Side-chain replacements in a nanobody against a thioredoxin domain-containing protein

The target was a thioredoxin domain-containing protein from sulfur-oxidizing symbionts.

Target sequence: MMRCFSIALVALLLLSCSNTTPYPALQLSTYEGESIELDQNTPLTLLYFFSMSNPVSIGELYKLHKNILDEEIDIIAIAIQVDRPPNVAIIQRKLLIPIVIDNDNRISPEFGGMQLTPAIKLIKTGNVLYSDDGSIDYEVLNELIANNK

Starting nanobody, numbered sequentially: QVQLVESGGGLVQAGGSLRLSCAASGRTSGISAMGWFRQAQGKEREFVATIGRGGGIRYYTNSVKGRFTISRDDATNTVYLQMNSLKPEDTAIYYCAALVGPWSTATKYADTMDYWGQGTQVTVSS

Backbone model:
């Protein structure tokens, strides 16, 4: 839902219109039980959605450290279509990126949804700043990370 | 070549509070995560809390959730563990640990930690 007020935009639309989507406070859990809270205090964070049935999205997960230039951003991966949960735990352990299993696809709608994997949501302090899916534009993503840190 | 120095341990009555600090020095730019582990007498070292370099991913072992808070001061490479509502079962040597890696992460796995502090004793009397 847009939080813009038409009348509040009298001077400039920039004063009252956010080009962002709010997200609610959420508690996420990894397969091994690590709990992550996303809320109004969440710093700049990248959510990366991938499917265990899509090898391209898995391969790109392994390359995130080369594609994401900022070394200080928190990254949370969310896996769908997981037939064998212990395989996700192995990936999490190898990459040291928390991985949340979401076979019911209940998480991405809270952040504006997705059409394809891989997908990303760049979030900060209760808002989704940027979304992309399918063929992720890392040049744009890295620019937004740098500008919002 | 990272050195970790813990402080803030001591003796406290049950229900009390302590704040542990861990200052990292040396070549700290590669630290991906820092955290706290503890070892009670006669027990194996166990995970307590960890925080990633970005500050937003924080893990806690179940027995300390709601009572302990981990935080990070980015400017000083110092990690804190605020321990409230302390119980006798929290008595242990608390160790700071750090993981080196290419990006921000958080981990509960002791065997992934690259550096360890000397430990600080926390004793909670009943």
């Amino acid at each position: 839902m847009m939080r813009c007020f038409s009348i509040a935009l009298v001077a400039l639309l920039l004063l009252s219109c956010s080009n962002t989507t709010p997200y609610p406070a959420l508690q996420l859990s990894t397969y091994e039980g690590e709990s992550i809270e996303l809320d109004q205090n969440t710093p700049l964070t990248l959510l990366y959605f991938f499917s265990m049935s899509n090898p391209v999205s898995i391969g790109e997960l392994y390359k995130l450290h080369k594609n994401i230039l900022d070394e200080e951003i928190d990254i949370i991966a969310i896996a769908i279509q997981v037939d064998r949960p212990p395989n996700v735990a192995i990936i999490q352990r190898k990459l040291l990126i928390p991985i949340v299993i979401d076979n019911d696809n209940r998480i991405s709608p809270e952040f504006g949804g997705m059409q394809l994997t891989p997908a990303i949501k760049l979030i900060k302090t209760g808002n989704v700043l940027y979304s992309d899916d399918g063929s992720i534009d890392y040049e744009v993503l890295n620019e937004l990370i740098a500008n919002n840190k | 070549q990272v050195q970790l120095v813990e402080s803030g341990g001591g003796l406290v009555q049950a229900g009390g509070s302590l704040r542990l600090s861990c200052a990292a020095s040396g070549r700290t730019s590669g630290i991906s995560a820092m955290g706290w582990f503890r070892q009670a007498q006669g027990k194996e070292r166990e995970f307590v809390a960890t925080i990633g370099r970005g500050g937003g991913i924080r893990y806690y072992t179940n027995s300390v959730k709601g009572r302990f808070t981990i935080s990070r001061d980015d400017a000083t490479n110092t990690v804190y563990l605020q321990m409230n509502s302390l119980k006798p079962e929290d008595t242990a040597i608390y160790y700071c640990a750090a993981l080196v890696g290419p990006w921000s992460t958080a981990t509960k796995y002791a065997d992934t930690m690259d550096y360890w502090g000397q430990g600080t004793q926390v004793t909670v009397s009943s």

All structures and binding effects here are model predictions, and experiments might show something different.

The first trial made the replacement G55L in the binder's CDR2 loop, where Gly55 had grazed target Pro43 and Asp74. The variant ranked far worse than the start, which remained the current lead. No reliable binding arrangement emerged. The loop may have needed glycine's small size or backbone freedom.

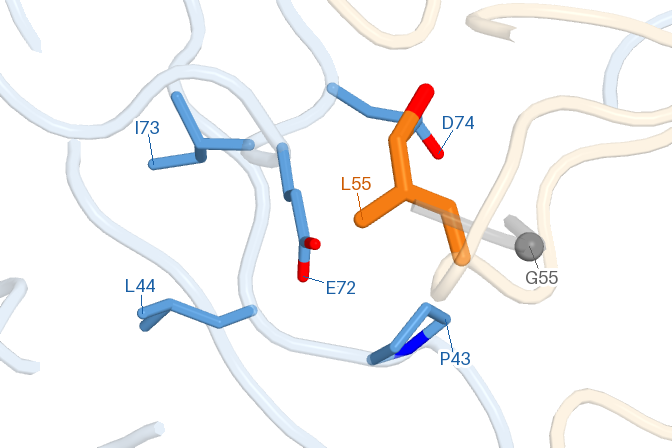
G55L near target Pro43 and Asp74, with the old side chain gray, the new one orange and target residues blue. Only one of the repeated predictions is pictured each time, with dashes for its possible hydrogen bonds; the description keeps to bonds found in a majority of the models.

Trial 2 tested Y109R in CDR3. Binder Tyr109 had hydrogen-bonded to target Glu32 and rested against Arg93. The calculation strongly disfavored the replacement and could not place the nanobody with confidence. Arginine probably sacrificed the ring's packing while bringing like charges together.

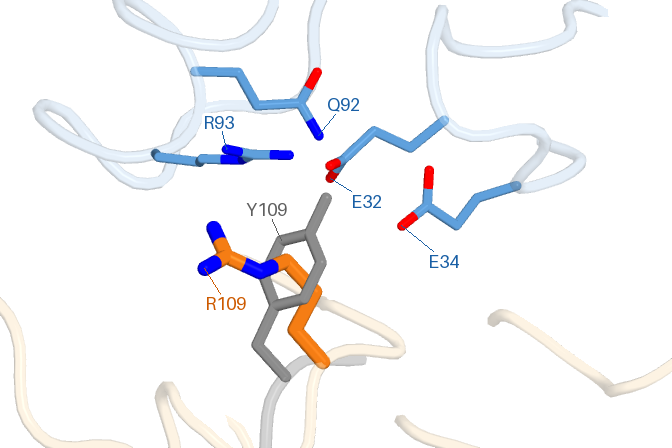
Y109R beside target Glu32 and Arg93.

Trial 3 combined G56E, R58K and Y109L. In the binder, the Gly56 backbone had hydrogen-bonded to target Asp74, Arg58 had brushed target Ser35, and Tyr109 had met target Glu32 and Arg93. The set ranked far worse, with no dependable structure. Repulsion between the new glutamate and Asp74 was one possible cause, and loss of the tyrosine ring another.

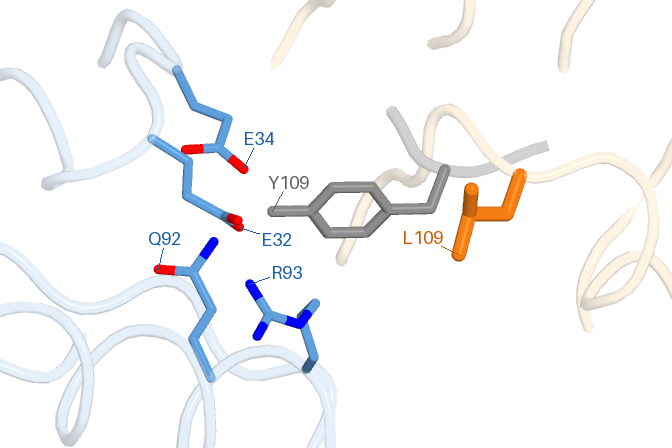
Y109L near target Glu32 and Arg93.

Trial 4 introduced G54P in CDR2, at a glycine in marginal contact with target Pro43, Glu72 and Asp74. It was predicted to strengthen binding, and the variant became the current lead. Proline made no lasting target contact, but the nanobody shifted. Binder Arg53 gained hydrogen bonds to the target backbone at Leu44 and Glu72, and framework Phe47 settled against target Glu34, while some contacts disappeared, including the bond from binder Gly56 to target Asp74. Proline restricts the backbone, so it may have helped by shaping the loop.

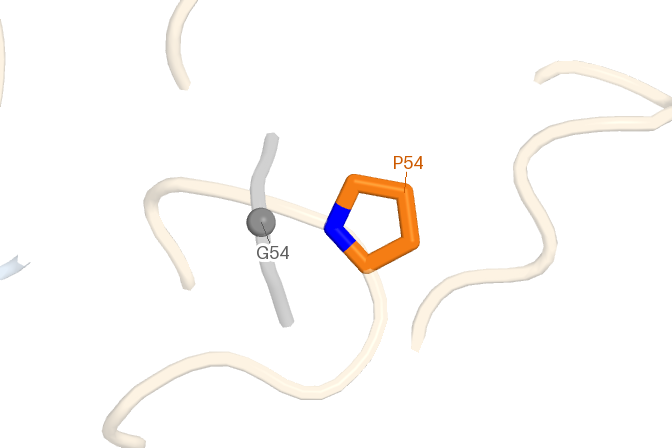
G54P with the old binder laid onto the new pose, and no target residue close enough to be drawn.

Trial 5 brought together I57Q, Y59L and K108R. Binder Ile57 had touched target Pro43 and Asp74, binder Tyr59 had lain against target Ile36 and Pro98, and binder Lys108 had formed a salt bridge and a hydrogen bond with target Glu32. The combination was heavily disfavored. Gln57 kept the position's backbone bond to Asp74, and Arg108 paired with both Glu32 and Glu34 of the target, but binder Arg53 lost its bond to target Leu44 and its salt bridge with Asp74. Those losses may have outweighed the added ion pair, though no single replacement could be blamed.

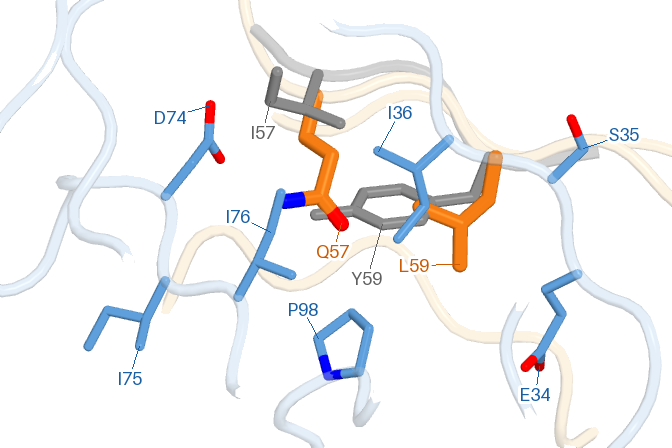
I57Q and Y59L among target Glu34, Ile36, Asp74, Ile76 and Pro98.

In trial 6, R58M replaced a CDR2 arginine that had only skimmed target Ser35 and Ile36. Binding was predicted to weaken greatly, and the complex became uncertain. Such faint contacts did not explain the result.

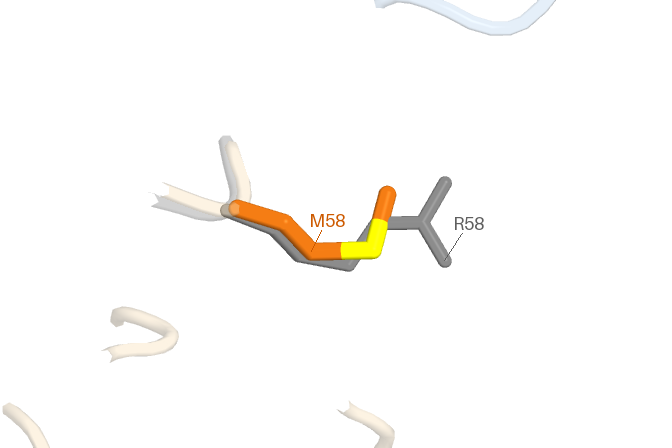
R58M, with no target residue near enough to be drawn.

Trial 7 made T105S in CDR3, removing a methyl group from a threonine that had leaned on target Pro98. The ranking was essentially unchanged, and the current lead kept threonine. Serine preserved the Pro98 contact and made a main-chain hydrogen bond with target Leu96, suggesting that the methyl group mattered little.

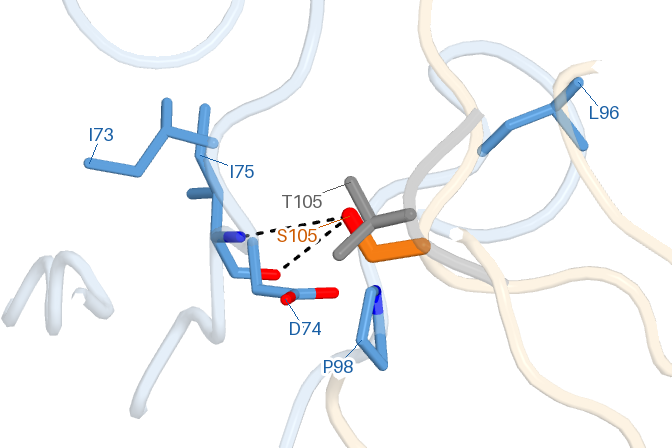
T105S beside target Leu96 and Pro98.

Trial 8 joined G56R in CDR2 with P102K and T112S in CDR3. Binder Pro102 had rested on target Glu71, while binder Gly56 had lightly touched target Pro43 and Asp74, as binder Thr112 had target Leu96. This variant ranked far worse and yielded no trustworthy arrangement. Although positive charges might seem suited to these acidic neighbors, replacing a glycine and a proline may have disturbed both loops.

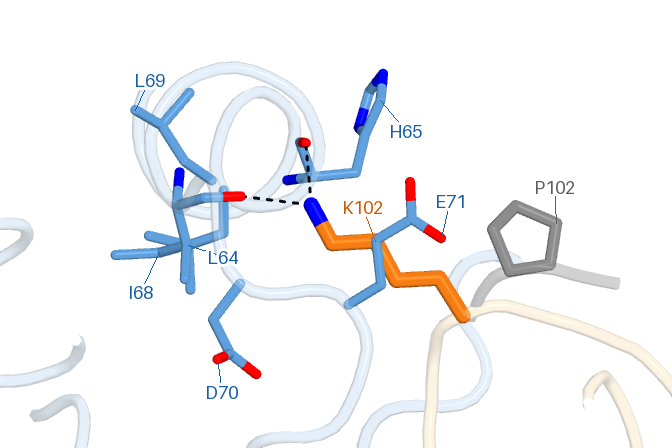
P102K near target His65, Ile68, Asp70 and Glu71.

Trial 9 spanned all three loops with S32Y, I57L and P102N. Binder Ser32, in CDR1, had lacked a steady partner, whereas binder Ile57 had met target Pro43 and Asp74, and binder Pro102 target Glu71. The calculation favored the set, and all three joined G54P in the current lead. Tyr32 hydrogen-bonded to the Glu71 backbone, while Asn102 made no persistent contact. Leu57 retained isoleucine's contacts and also reached target Ile36, Leu38 and Ile76. Nearby, binder Tyr59 gained a hydrogen bond to Asp74, and binder Arg53 pressed against target Ile73 and Asp74. The new bonds and fuller hydrophobic packing plausibly helped, but this trial could not apportion the credit.

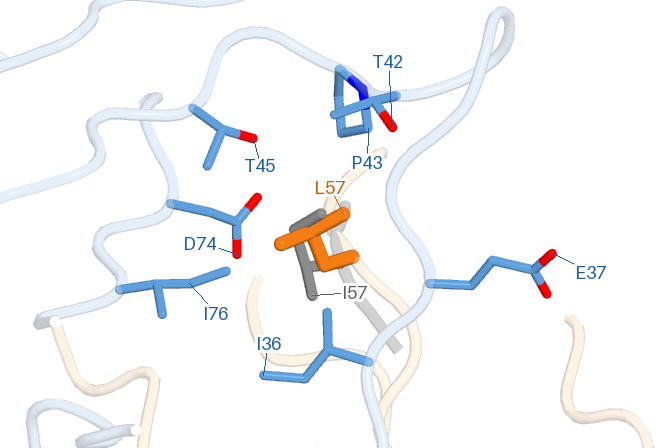
I57L among target Ile36, Pro43, Asp74 and Ile76.

Trial 10 comprised Y32F, S104G and Y109N. Binder Tyr32 had bonded to the target's Glu71 backbone, and binder Ser104 and Tyr109 had both contacted target Leu96, with Tyr109 also against target Arg93. A large weakening of binding was predicted. Phe32 and Gly104 kept only glancing contacts, Asn109 had no stable one, and binder Tyr59 lost its bond to target Asp74. The cost probably reflected this general thinning of the interface.

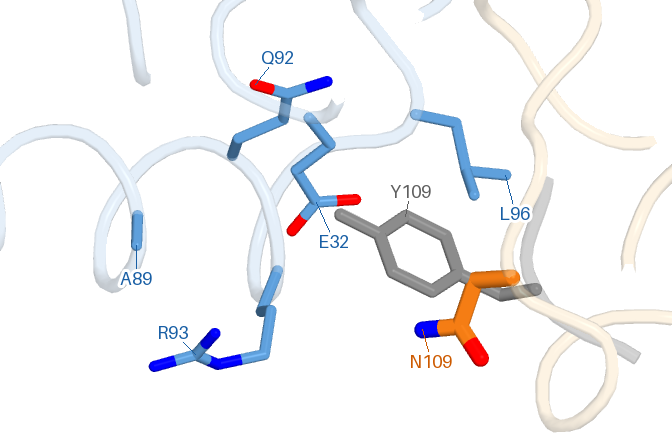
Y109N near target Glu32, Arg93 and Leu96.

Trial 11 applied R53N, T107S and Y109L. Binder Arg53 had bonded to the target's Leu44 backbone, lain along Glu72 and Ile73, and formed a salt bridge with Asp74. Binder Thr107 had grazed target Glu34, and binder Tyr109 had covered target Arg93 and Leu96. The result ranked far worse, without a credible complex. Short, neutral asparagine was unlikely to reproduce arginine's interactions, although losing Tyr109 could also have been responsible.

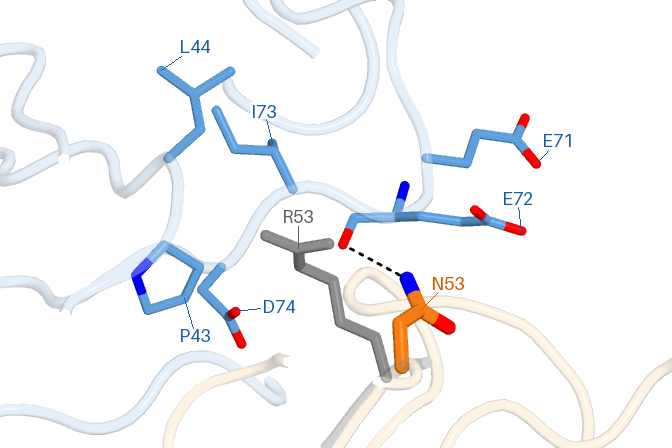
R53N beside target Leu44, Glu72, Ile73 and Asp74.

Trial 12 made Y32Q alone, at the CDR1 tyrosine bonded to target Glu71. It was strongly disfavored by the calculation. Glutamine merely brushed target Glu71 and Glu72, and the contacts that binder Arg53 and Tyr59 had gained in trial 9 vanished. Hydrogen-bonding ability alone therefore seemed insufficient. Tyrosine's rigid ring probably delivered its hydroxyl to the target backbone and helped seat CDR2.

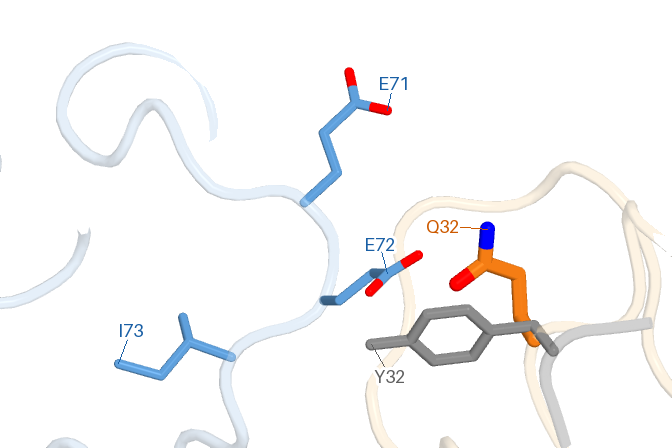
Y32Q near target Glu71, Glu72 and Ile73.

Trial 13 combined Y32L, L57I and R58K. Binder Tyr32 had bonded to target Glu71, binder Leu57 had reached target Ile36, Leu38 and Ile76, and binder Arg58 had skimmed target Ser35 and Ile36. The variant ranked worse and was not kept. Leu32 touched target Glu72 but lacked the hydrogen bond, Ile57 met target Thr45 and Asp74 but missed the hydrophobic trio, and Lys58 stayed peripheral. Isoleucine branches closer to the backbone than leucine, which may have given a poorer fit, though its effect was not isolated.

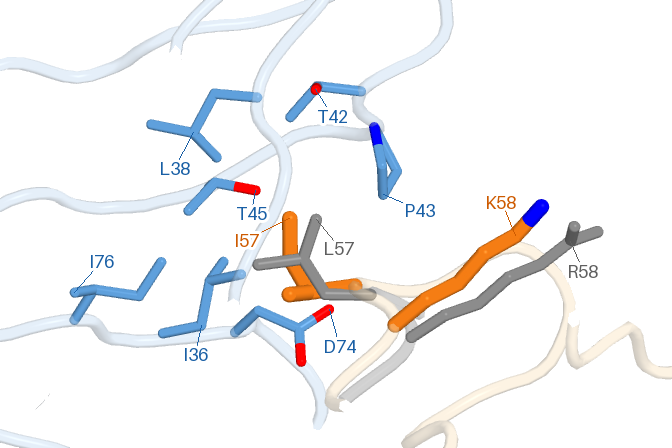
L57I and R58K near target Ile36, Leu38, Thr45, Asp74 and Ile76.

Trial 14 tested L57Y, Y59F and Y109S. Binder Leu57 had occupied the hydrophobic patch, binder Tyr59 had touched target Ile36 and bonded to Asp74, and binder Tyr109 had rested on target Arg93 and Leu96. Together the replacements were predicted to weaken binding sharply. The nanobody adopted a different pose, with Tyr57 bonded to target Thr30, Phe59 moved onto target Leu96 and its neighbors, and Ser109 disengaged. Extra bulk at position 57 and the loss of both original tyrosines may have unseated the earlier arrangement.

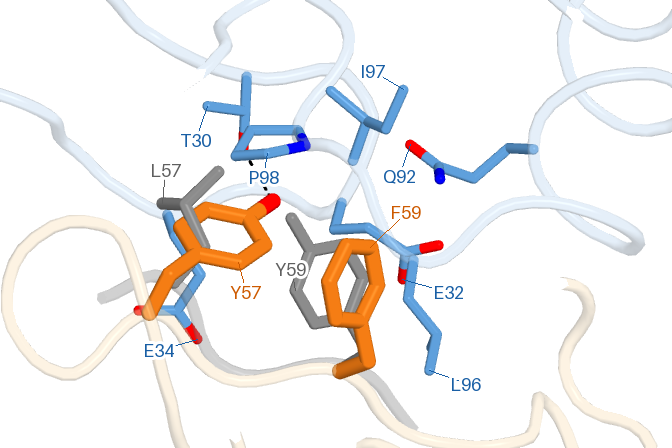
L57Y and Y59F near target Thr30, Glu34, Leu96 and Pro98, with the old binder laid onto the new pose.

In trial 15, S104D replaced the CDR3 serine lying against target Leu96. It ranked far worse, and no convincing placement was found. A carboxylate would probably have been costly to strip of water beside that nonpolar side chain.

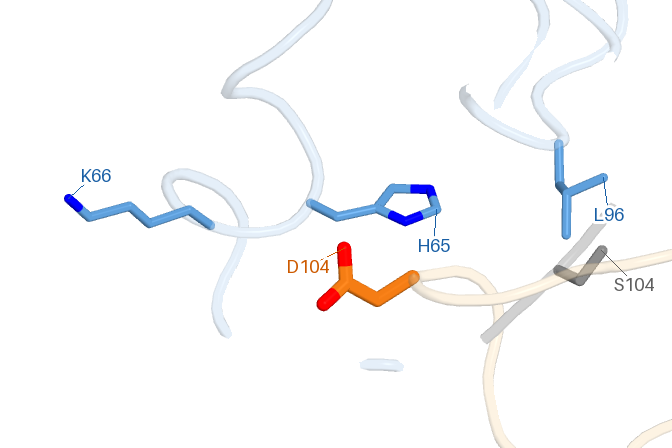
S104D near target His65, Lys66 and Leu96, with the variant laid onto the earlier design's pose.

Trial 16 made L57F, where binder leucine had nestled among target Ile36, Leu38, Pro43, Asp74 and Ile76. The calculation disfavored it by a wide margin and left the complex unresolved. Since phenylalanine is also hydrophobic, the likely problem was the size and shape of its ring.

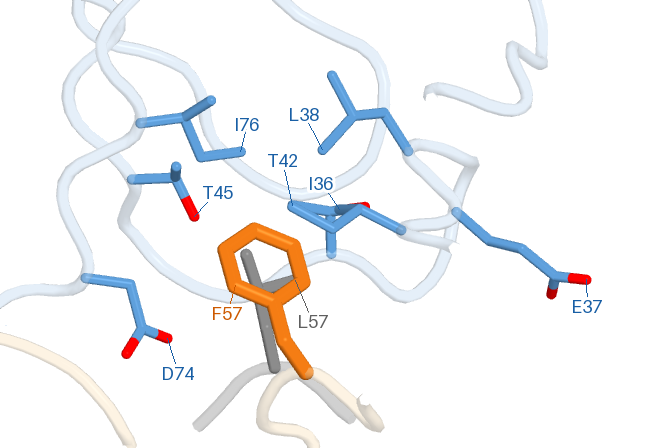
L57F among target Ile36, Leu38, Asp74 and Ile76.

The best design overall was that of trial 9, carrying S32Y, G54P, I57L and P102N. It ranked far better than the start, and its interface was predicted with confidence.

Final sequence: QVQLVESGGGLVQAGGSLRLSCAASGRTSGIYAMGWFRQAQGKEREFVATIGRPGGLRYYTNSVKGRFTISRDDATNTVYLQMNSLKPEDTAIYYCAALVGNWSTATKYADTMDYWGQGTQVTVSS

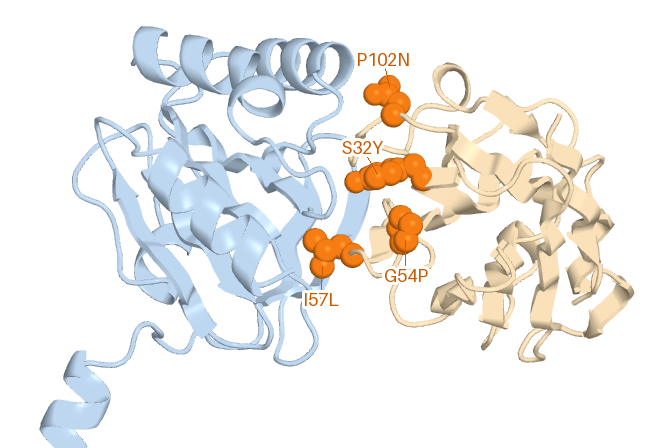
The final complex, with the target pale blue, the binder pale orange and side chains that differ from the start as orange spheres.

Against this target, the predictions favored a binder with tyrosine at 32 to reach the target's Glu71 backbone, proline at 54, apparently to shape CDR2, and leucine at 57 to fit target Ile36, Leu38 and Ile76. Target Asp74 was the polar hub, engaged by the binder's positively charged Arg53, its Tyr59 and its Leu57 backbone. In CDR3, they favored tyrosine at 109 against target Arg93 and Leu96, a small neutral serine at 104, and either threonine or serine at 105. Binder Lys108 and Asp111 paired with target Glu32 and Arg93, respectively, and binder Trp103 lay among target His65, Ile68, Ile73 and Ile75, although positions 103 and 111 were never varied.

The predictions argued against an aromatic ring at binder position 57, an acid at 104, and giving up Tyr32 or Tyr109. They also favored retaining binder Gly55 and Arg58, where single replacements were costly even though the original residues scarcely met the target.